Interviewer: The site on this Hpt domain-containing protein from Caproicibacterium mixes greasy methionines and phenylalanines with many charged side chains. How does a binder cover the first kind while accommodating the second? We start from a helical minibinder.

Target: MSKLTDLLNVYGADTIPTMERFLQDEEMYLDCLLSFSKDEGFQKLEAALQEKNFSAAFDDAHMLKGVAANLGLTPLYKTICVLVEALRTHDYANCDQQLHDIKIEKVRMEKIILQ

Starting binder: MPEDLSEEEFREVARKILKFVLEAAKKRGLGTKEIYDFLKFLSKFSKEALDPSDYEIIDEIFEELMEELE

Predicted complex (target, then binder):
């Protein structure tokens, strides 16, 4: 059992299927995770919500959701799903809290990289 | 798992993931075959099975991004 799989399990990631998707290549997974953590989509999502450009926010959140799913980042994925569903149904009342929840889970994900 | 993706959504997610793989591959000197295998395997997760048209999309994205490596 590797250190990475321990950290993913503690985070709550969907570890086994995710590592299968990455062909058990932990270095590739960590590099992709690092690239995702720096992805402009997070900054774009925040800016779109601040500008009340909800169409752009939906597109940004939807992309982040797809990437989080492929990386097996279940806690982050779930927070993004909440925002995507709200935007899809034009329910904008809680976008600030929904973005806050996303940021919390992003920080928890980033701790995997720092280990 | 994920909702049904339109062709455009499938293409965009696959492109994003391949860019991450490409950056990692440059660091490690991985070959084109390995990069292509990652893209196909990751894109397969978005669907139960890939159609011939899905492989065409993957090939297009792969060629576009591999030109950047050259």
């Amino acid at each position: 059992m590797s250190k990475l799989t321990d950290l993913l399990n503690v985070y709550g990631a969907d570890t086994i299927p995710t590592m299968e998707r990455f062909l058990q290549d932990e270095e590739m997974y960590l590099d992709c995770l690092l690239s995702f953590s720096k992805d402009e989509g997070f900054q774009k999502l925040e800016a779109a919500l601040q500008e009340k450009n909800f169409s752009a926010a939906f597109d940004d959140a939807h992309m982040l959701k797809g990437v989080a799913a492929n990386l097996g980042l279940t806690p982050l994925y779930k927070t993004i799903c909440v925002l995507v569903e709200a935007l899809r149904t034009h329910d904008y009342a809680n976008c600030d809290q929904q973005l806050h929840d996303i940021k919390i889970e992003k920080v928890r994900m980033e701790k995997i990289i720092l280990q | 798992m994920p909702e049904d993706l339109s062709e455009e959504e499938f293409r965009e997610v696959a492109r994003k993931i391949l860019k991450f793989v490409l950056e990692a591959a440059k660091k490690r000197g991985l070959g084109t075959k390995e990069i292509y295998d990652f893209l196909k395997f990751l894109s397969k997760f978005s669907k139960e099975a890939l159609d011939p048209s899905d492989y065409e999309i993957i090939d297009e994205i792969f060629e576009e991004l591999m030109e950047e490596l050259e």

Designer: It lays helix 1 along the target's M63, V67, F36 and M28, and helix 2 against the target's R21, F22 and L23. Every structure and outcome here is a computed prediction, with no experiment behind it.

Interviewer: If F20W+L42F were the only difference from the starting binder, would predicted binding stay the same?

Designer: No, it would increase. In helix 1, tryptophan keeps phenylalanine's contacts with target C32, S35, F36 and D39 and adds V67. In helix 2, leucine only grazes target R21, whereas F42 rests against R21 and F22. Both plausibly bury more surface, though their shares can't be separated. This becomes the working design.

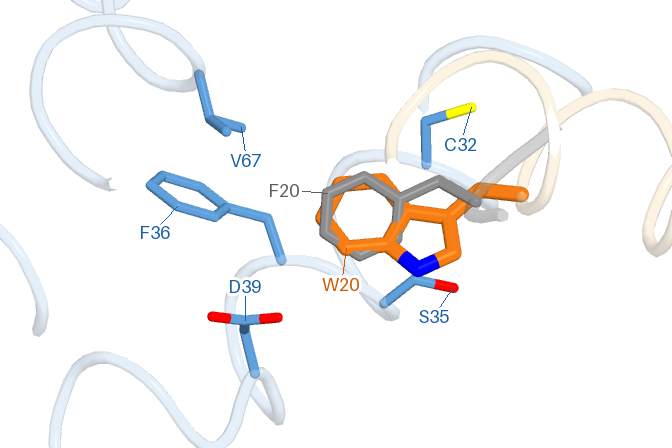
F20W, with the old side chain gray, the new one orange, and target C32, S35, F36, D39 and V67 blue. Throughout, dashed lines are the polar contacts of just the one model drawn; the description keeps to bonds found in a majority of the models.

Interviewer: Is V21M+R28K expected to enhance or reduce affinity?

Designer: To reduce it, so neither is kept. In helix 1, methionine adds target F22 to valine's contact with M28. But arginine forms salt bridges with target D25 and E27, and lysine holds only D25. Arginine's broad charged tip may suit this acidic pair better.

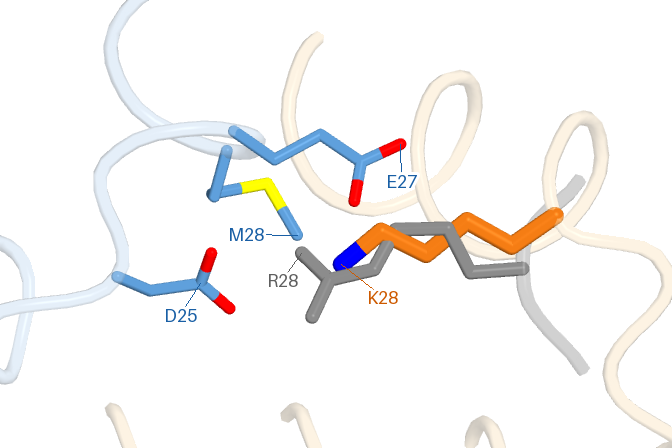
R28K beside target D25, E27 and M28.

Interviewer: Is D37K+F42Y likely to strengthen binding?

Designer: No, it's probably neutral, and the working design stands. Position 37 in helix 2 only brushes target L23 with either charge. Tyrosine gives up phenylalanine's packing against target R21 and F22 for a hydrogen bond to N70, perhaps an even trade.

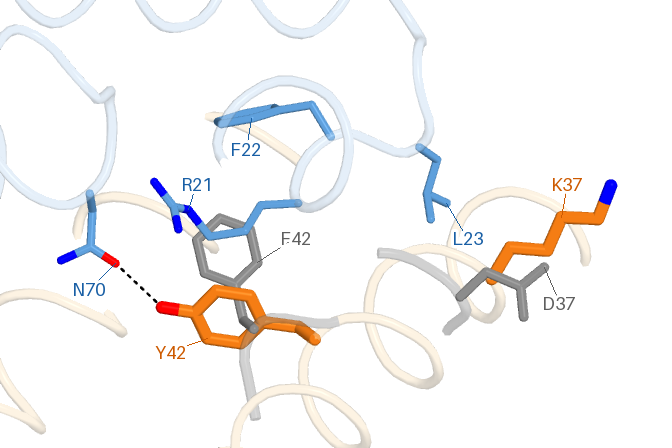
F42Y and D37K with target R21, F22, L23 and N70.

Interviewer: Would L5Y+S46Q change how the binder is predicted to hold the target?

Designer: Yes, it would hold more strongly, and both carry forward. Leucine, in the opening loop, hardly reaches target H62. Tyrosine lies against H62 and K65 and hydrogen-bonds to the backbone of H62 and G66, which may anchor the loop. In helix 2, glutamine just reaches target N70, where serine has no lasting contact.

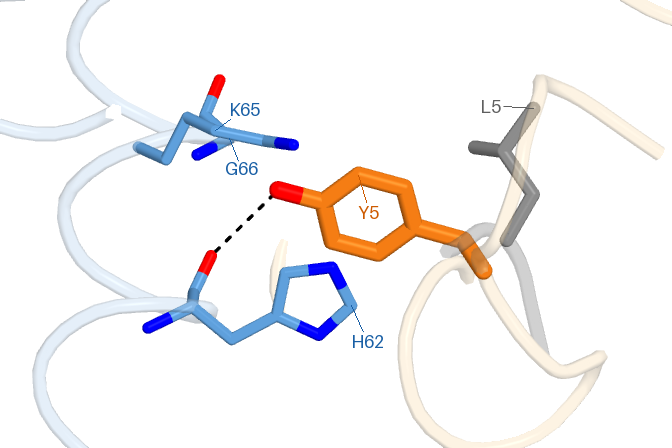
L5Y with target H62, K65 and G66.

Interviewer: Will Y5I+W20N let the binder engage more strongly in the prediction?

Designer: No, far less strongly, so both are dropped. Isoleucine keeps none of tyrosine's contacts. The binder adopts a different pose, with position 20 leaving target S35, F36, D39 and V67 to touch R21 and hydrogen-bond to its backbone. Removing both rings probably leaves too little to hold the original placement.

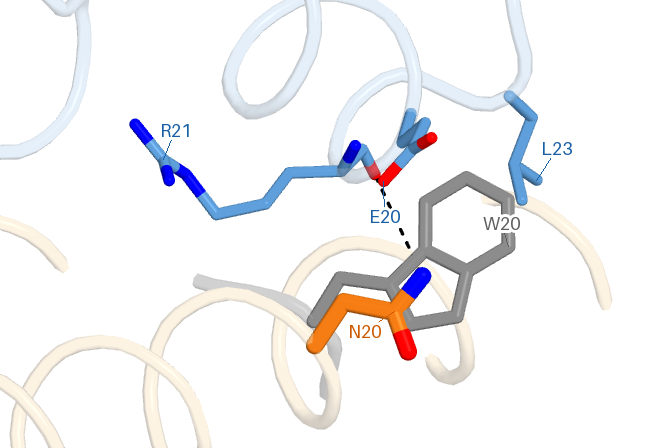
W20N near target E20, R21 and L23, with the old binder laid onto the new pose.

Interviewer: With P2Y as the only change, would predicted binding stay the same?

Designer: Yes, about the same, so it isn't adopted. Proline in the opening loop has no stable partner, while tyrosine hydrogen-bonds to target N70. An exposed hydrogen bond may gain little over one to water.

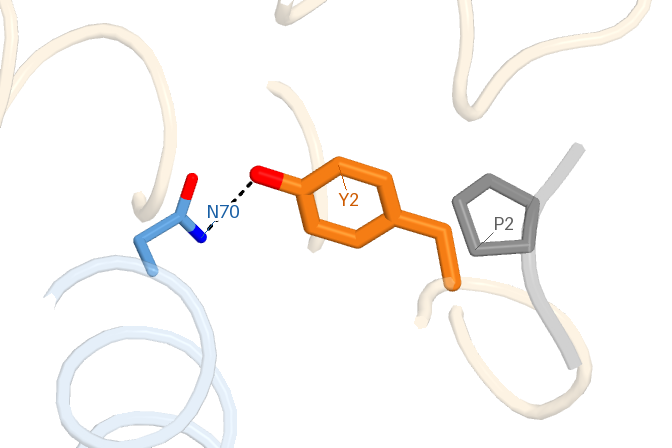
P2Y beside target N70.

Interviewer: Is V13E expected to raise or lower affinity?

Designer: To lower it, so valine stays. From helix 1 it sits against target M63, G66 and V67. Glutamate loses V67, and binder Y5 loses some of its hold on target H62 and K65. A charge on this nonpolar patch probably sheds water without compensation.

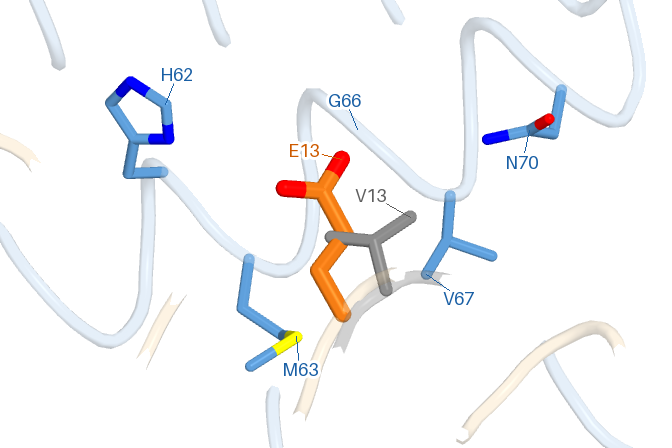
V13E among target H62, M63, G66, V67 and N70.

Interviewer: Is V13L+R28Y likely to tighten binding?

Designer: No, it probably weakens it greatly, and the pair is discarded. Leucine keeps target G66 and V67 but loses M63. Tyrosine touches target E27 and hydrogen-bonds to D31, but both of arginine's salt bridges go, and the pose shifts. The lost charge is a plausible cause, though this mutant doesn't isolate it.

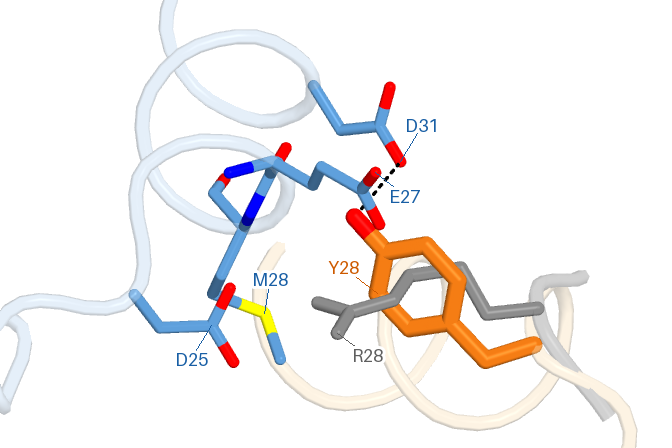
R28Y with target D25, E27, M28 and D31.

Interviewer: Would F38Y make any difference to predicted binding?

Designer: Yes, it would be stronger, and Y38 joins the working design. In helix 2, phenylalanine touches target F22, L23, D25 and M28. Tyrosine keeps M28 and hydrogen-bonds to D25, while binder F42 and F45 pick up target L23. A hydroxyl seems well suited to a spot where greasy surface meets a carboxylate.

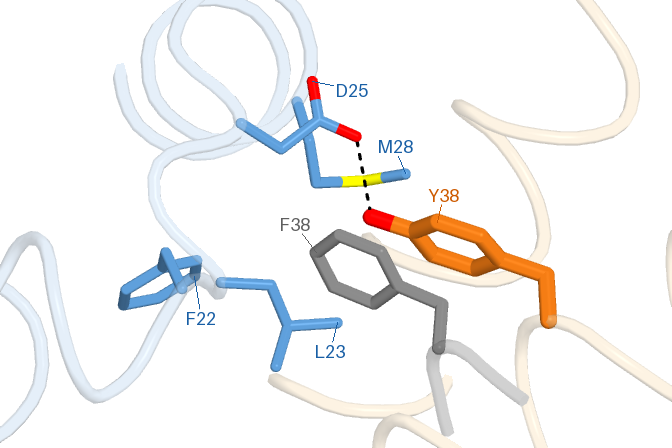
F38Y with target F22, L23, D25 and M28.

Interviewer: Will V21Y+F45R give a firmer modelled grip?

Designer: No, a weaker one, so we keep neither. Tyrosine adds target C32 to valine's M28 contact. In helix 2, phenylalanine covers target E20, R21 and L23, while arginine retains only L23. Crowding at 21 or a positive charge near target R21 could be responsible.

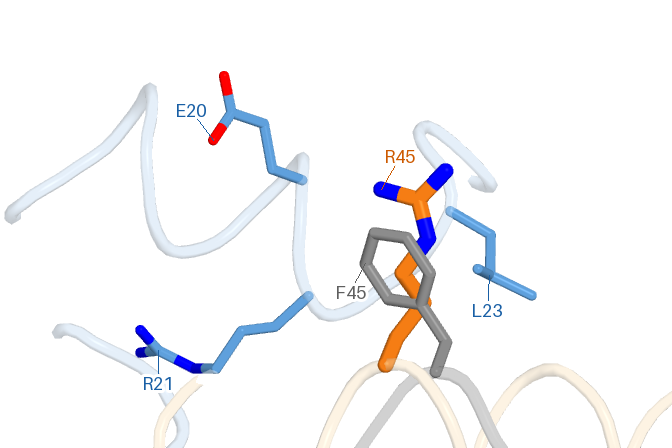
F45R near target E20, R21 and L23.

Interviewer: If only E9I+R28K differed from the working design, would predicted binding hold steady?

Designer: No, it would fall, and both are left behind. In helix 1, glutamate hydrogen-bonds to target H62, though it sits near the like-charged D59. Isoleucine instead leans on H62 and M63, and binder Y5 loses its contacts with target H62 and K65. Lysine again bridges only to target D25. Either mutation could be costly.

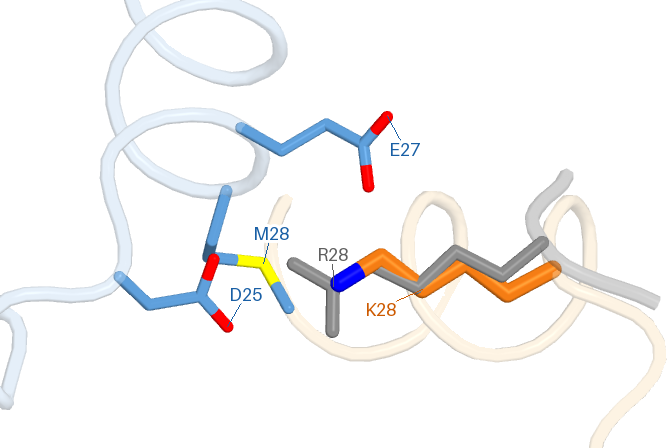
R28K next to target D25, E27 and M28.

Interviewer: Should we expect V21M+R28N to enhance or reduce affinity?

Designer: To reduce it sharply, so the working design is unchanged. Methionine extends beyond target M28 to F22 and C32, but short, neutral asparagine forms neither salt bridge and merely skims target E27 and D31. The drop is larger than with V21M+R28K, albeit on a later design, suggesting that positive charge at 28 matters.

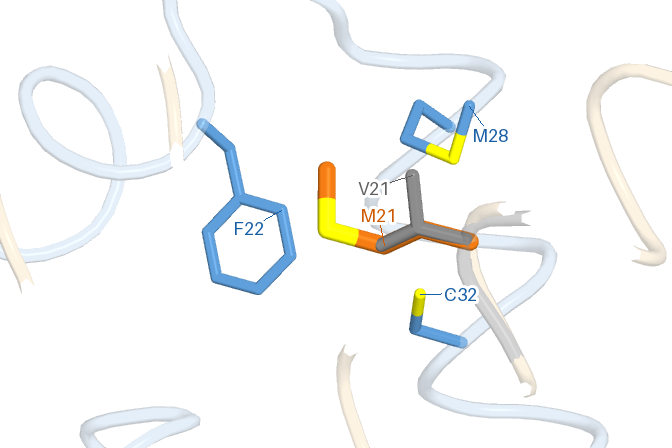
V21M with target F22, M28 and C32.

Interviewer: Is E9D+V21I likely to improve binding?

Designer: No, it probably weakens it, and neither is retained. The shorter aspartate loses the hydrogen bond to target H62. Isoleucine adds target F22 to M28, while binder F42 and F45 come off target L23. Extra bulk at 21 may disturb helix 2, but the lost bond is an equally fair suspect.

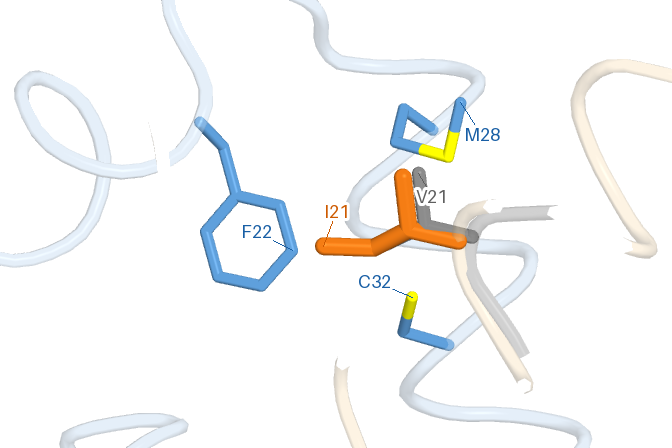
V21I with target F22, M28 and C32.

Interviewer: Would M1P alter predicted binding?

Designer: No, essentially not, so methionine remains. Neither residue makes lasting contact with the target from the tip of the opening loop.

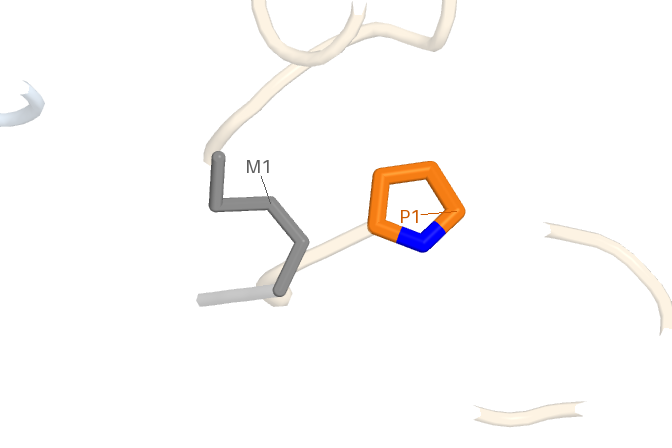
M1P, with no target residue close enough to draw.

Interviewer: Will F41K+F45A let the modelled binder engage more strongly?

Designer: Yes, more strongly, and both enter the working design. In helix 2, lysine only grazes target L23, which F41 rests against, and alanine keeps just target R21 out of E20, R21 and L23. Binder W20 gains target C32 and binder Y38 gains L23, while binder R28 loses its bridge to E27. The contacts don't clearly explain the gain; perhaps shedding bulk lets the remaining rings settle.

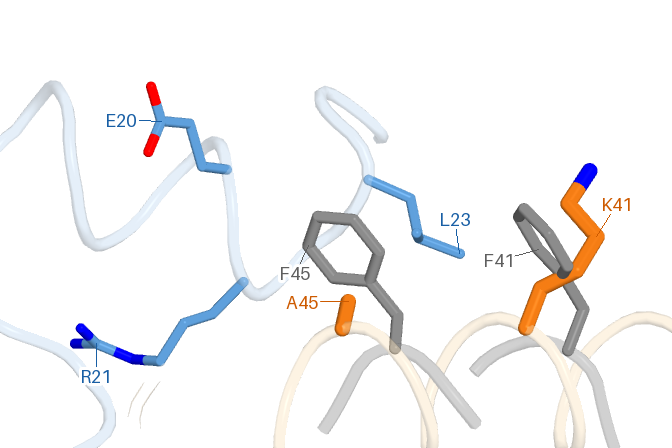
F45A and F41K near target E20, R21 and L23.

Interviewer: With L30K+Y36K alone, would predicted binding remain the same?

Designer: Yes, it would, and they aren't carried forward. Position 30, in the loop between the helices, and position 36, in helix 2, have no persistent target contact before or after.

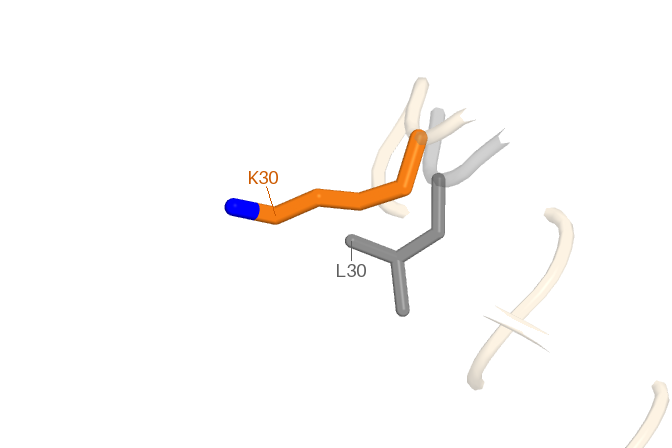
L30K, with no target residue near enough to show.

Interviewer: Is F42S expected to help or harm affinity?

Designer: To harm it, so phenylalanine stays. Its ring covers target F22 and L23, whereas serine scarcely reaches L23. Since tyrosine was tolerated here alongside D37K, the position seems to need a large ring, with or without a hydroxyl.

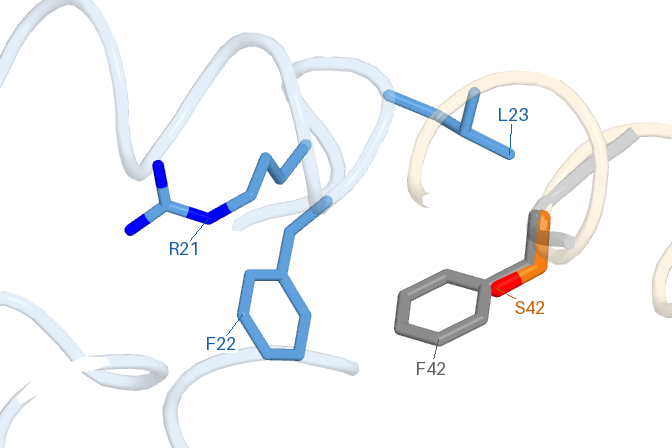
F42S with target R21, F22 and L23.

Interviewer: Is I17V+A25L likely to strengthen binding?

Designer: No, it's probably neutral, so we pass over it. Both sit in helix 1. Valine touches target N70 as isoleucine does. Leucine rests on target M28, which alanine only brushes, but binder R28 loses that same contact, so the changes may cancel.

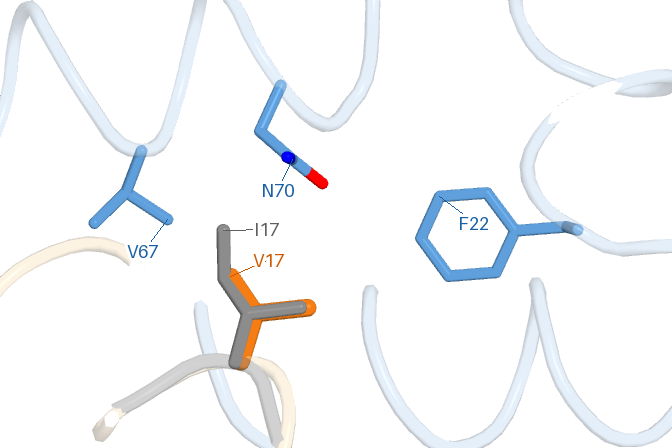
I17V with target F22, V67 and N70.

Interviewer: Would V13L+K41M leave predicted binding any different?

Designer: No, essentially the same, and the working design stands. Leucine matches valine's contacts with target M63, G66 and V67, and methionine, like lysine, hardly meets target L23. Leucine's tolerance here points toward R28Y as the trouble in V13L+R28Y, although the surrounding design differs.

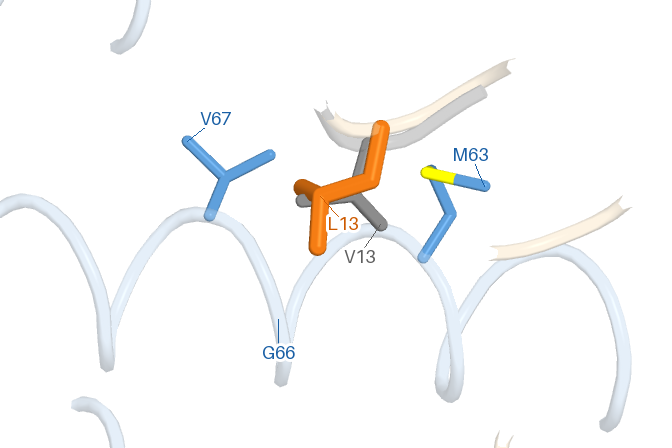
V13L with target M63, G66 and V67.

Interviewer: Which design comes out best overall?

Designer: The one carrying L5Y+F20W+F38Y+F41K+L42F+F45A+S46Q. It is predicted to bind far better than the starting binder, and its interface is modelled with confidence.

Final binder: MPEDYSEEEFREVARKILKWVLEAAKKRGLGTKEIYDYLKKFSKAQKEALDPSDYEIIDEIFEELMEELE

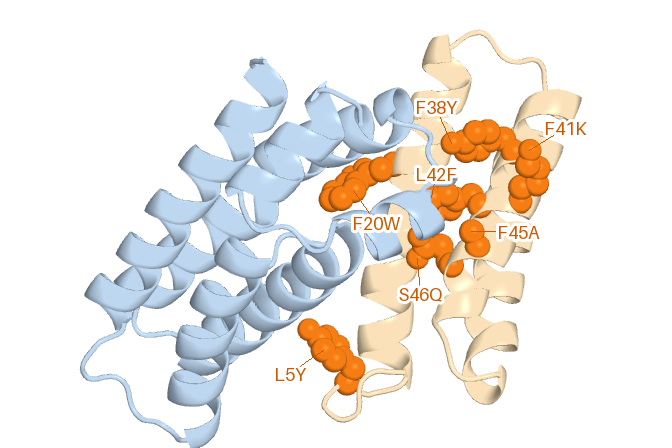
The final complex, target pale blue and binder pale orange, with side chains that differ from the start as orange spheres.

Interviewer: What does this target want from a binder?

Designer: The predictions favor aromatic rings in particular places: tryptophan at binder position 20 against target C32, F36 and V67, and a large ring at 42 by target F22 and L23. They favor tyrosine where a ring can also hydrogen-bond, at 5 beside target H62 and G66 and at 38 beside target D25. Position 13 suits a modest nonpolar side chain over target M63 and V67.

They also favor arginine at 28 facing target D25, glutamate at 9 reaching target H62, and small valine at 21 on target M28, though those three were only ever changed alongside another position. They argue against a negative charge at 13, a neutral residue at 28, a tiny one at 42, and removing the rings at 5 and 20 together. More bulk is not always better: the modelled interface improves when the phenylalanines at 41 and 45 give way to lysine and alanine.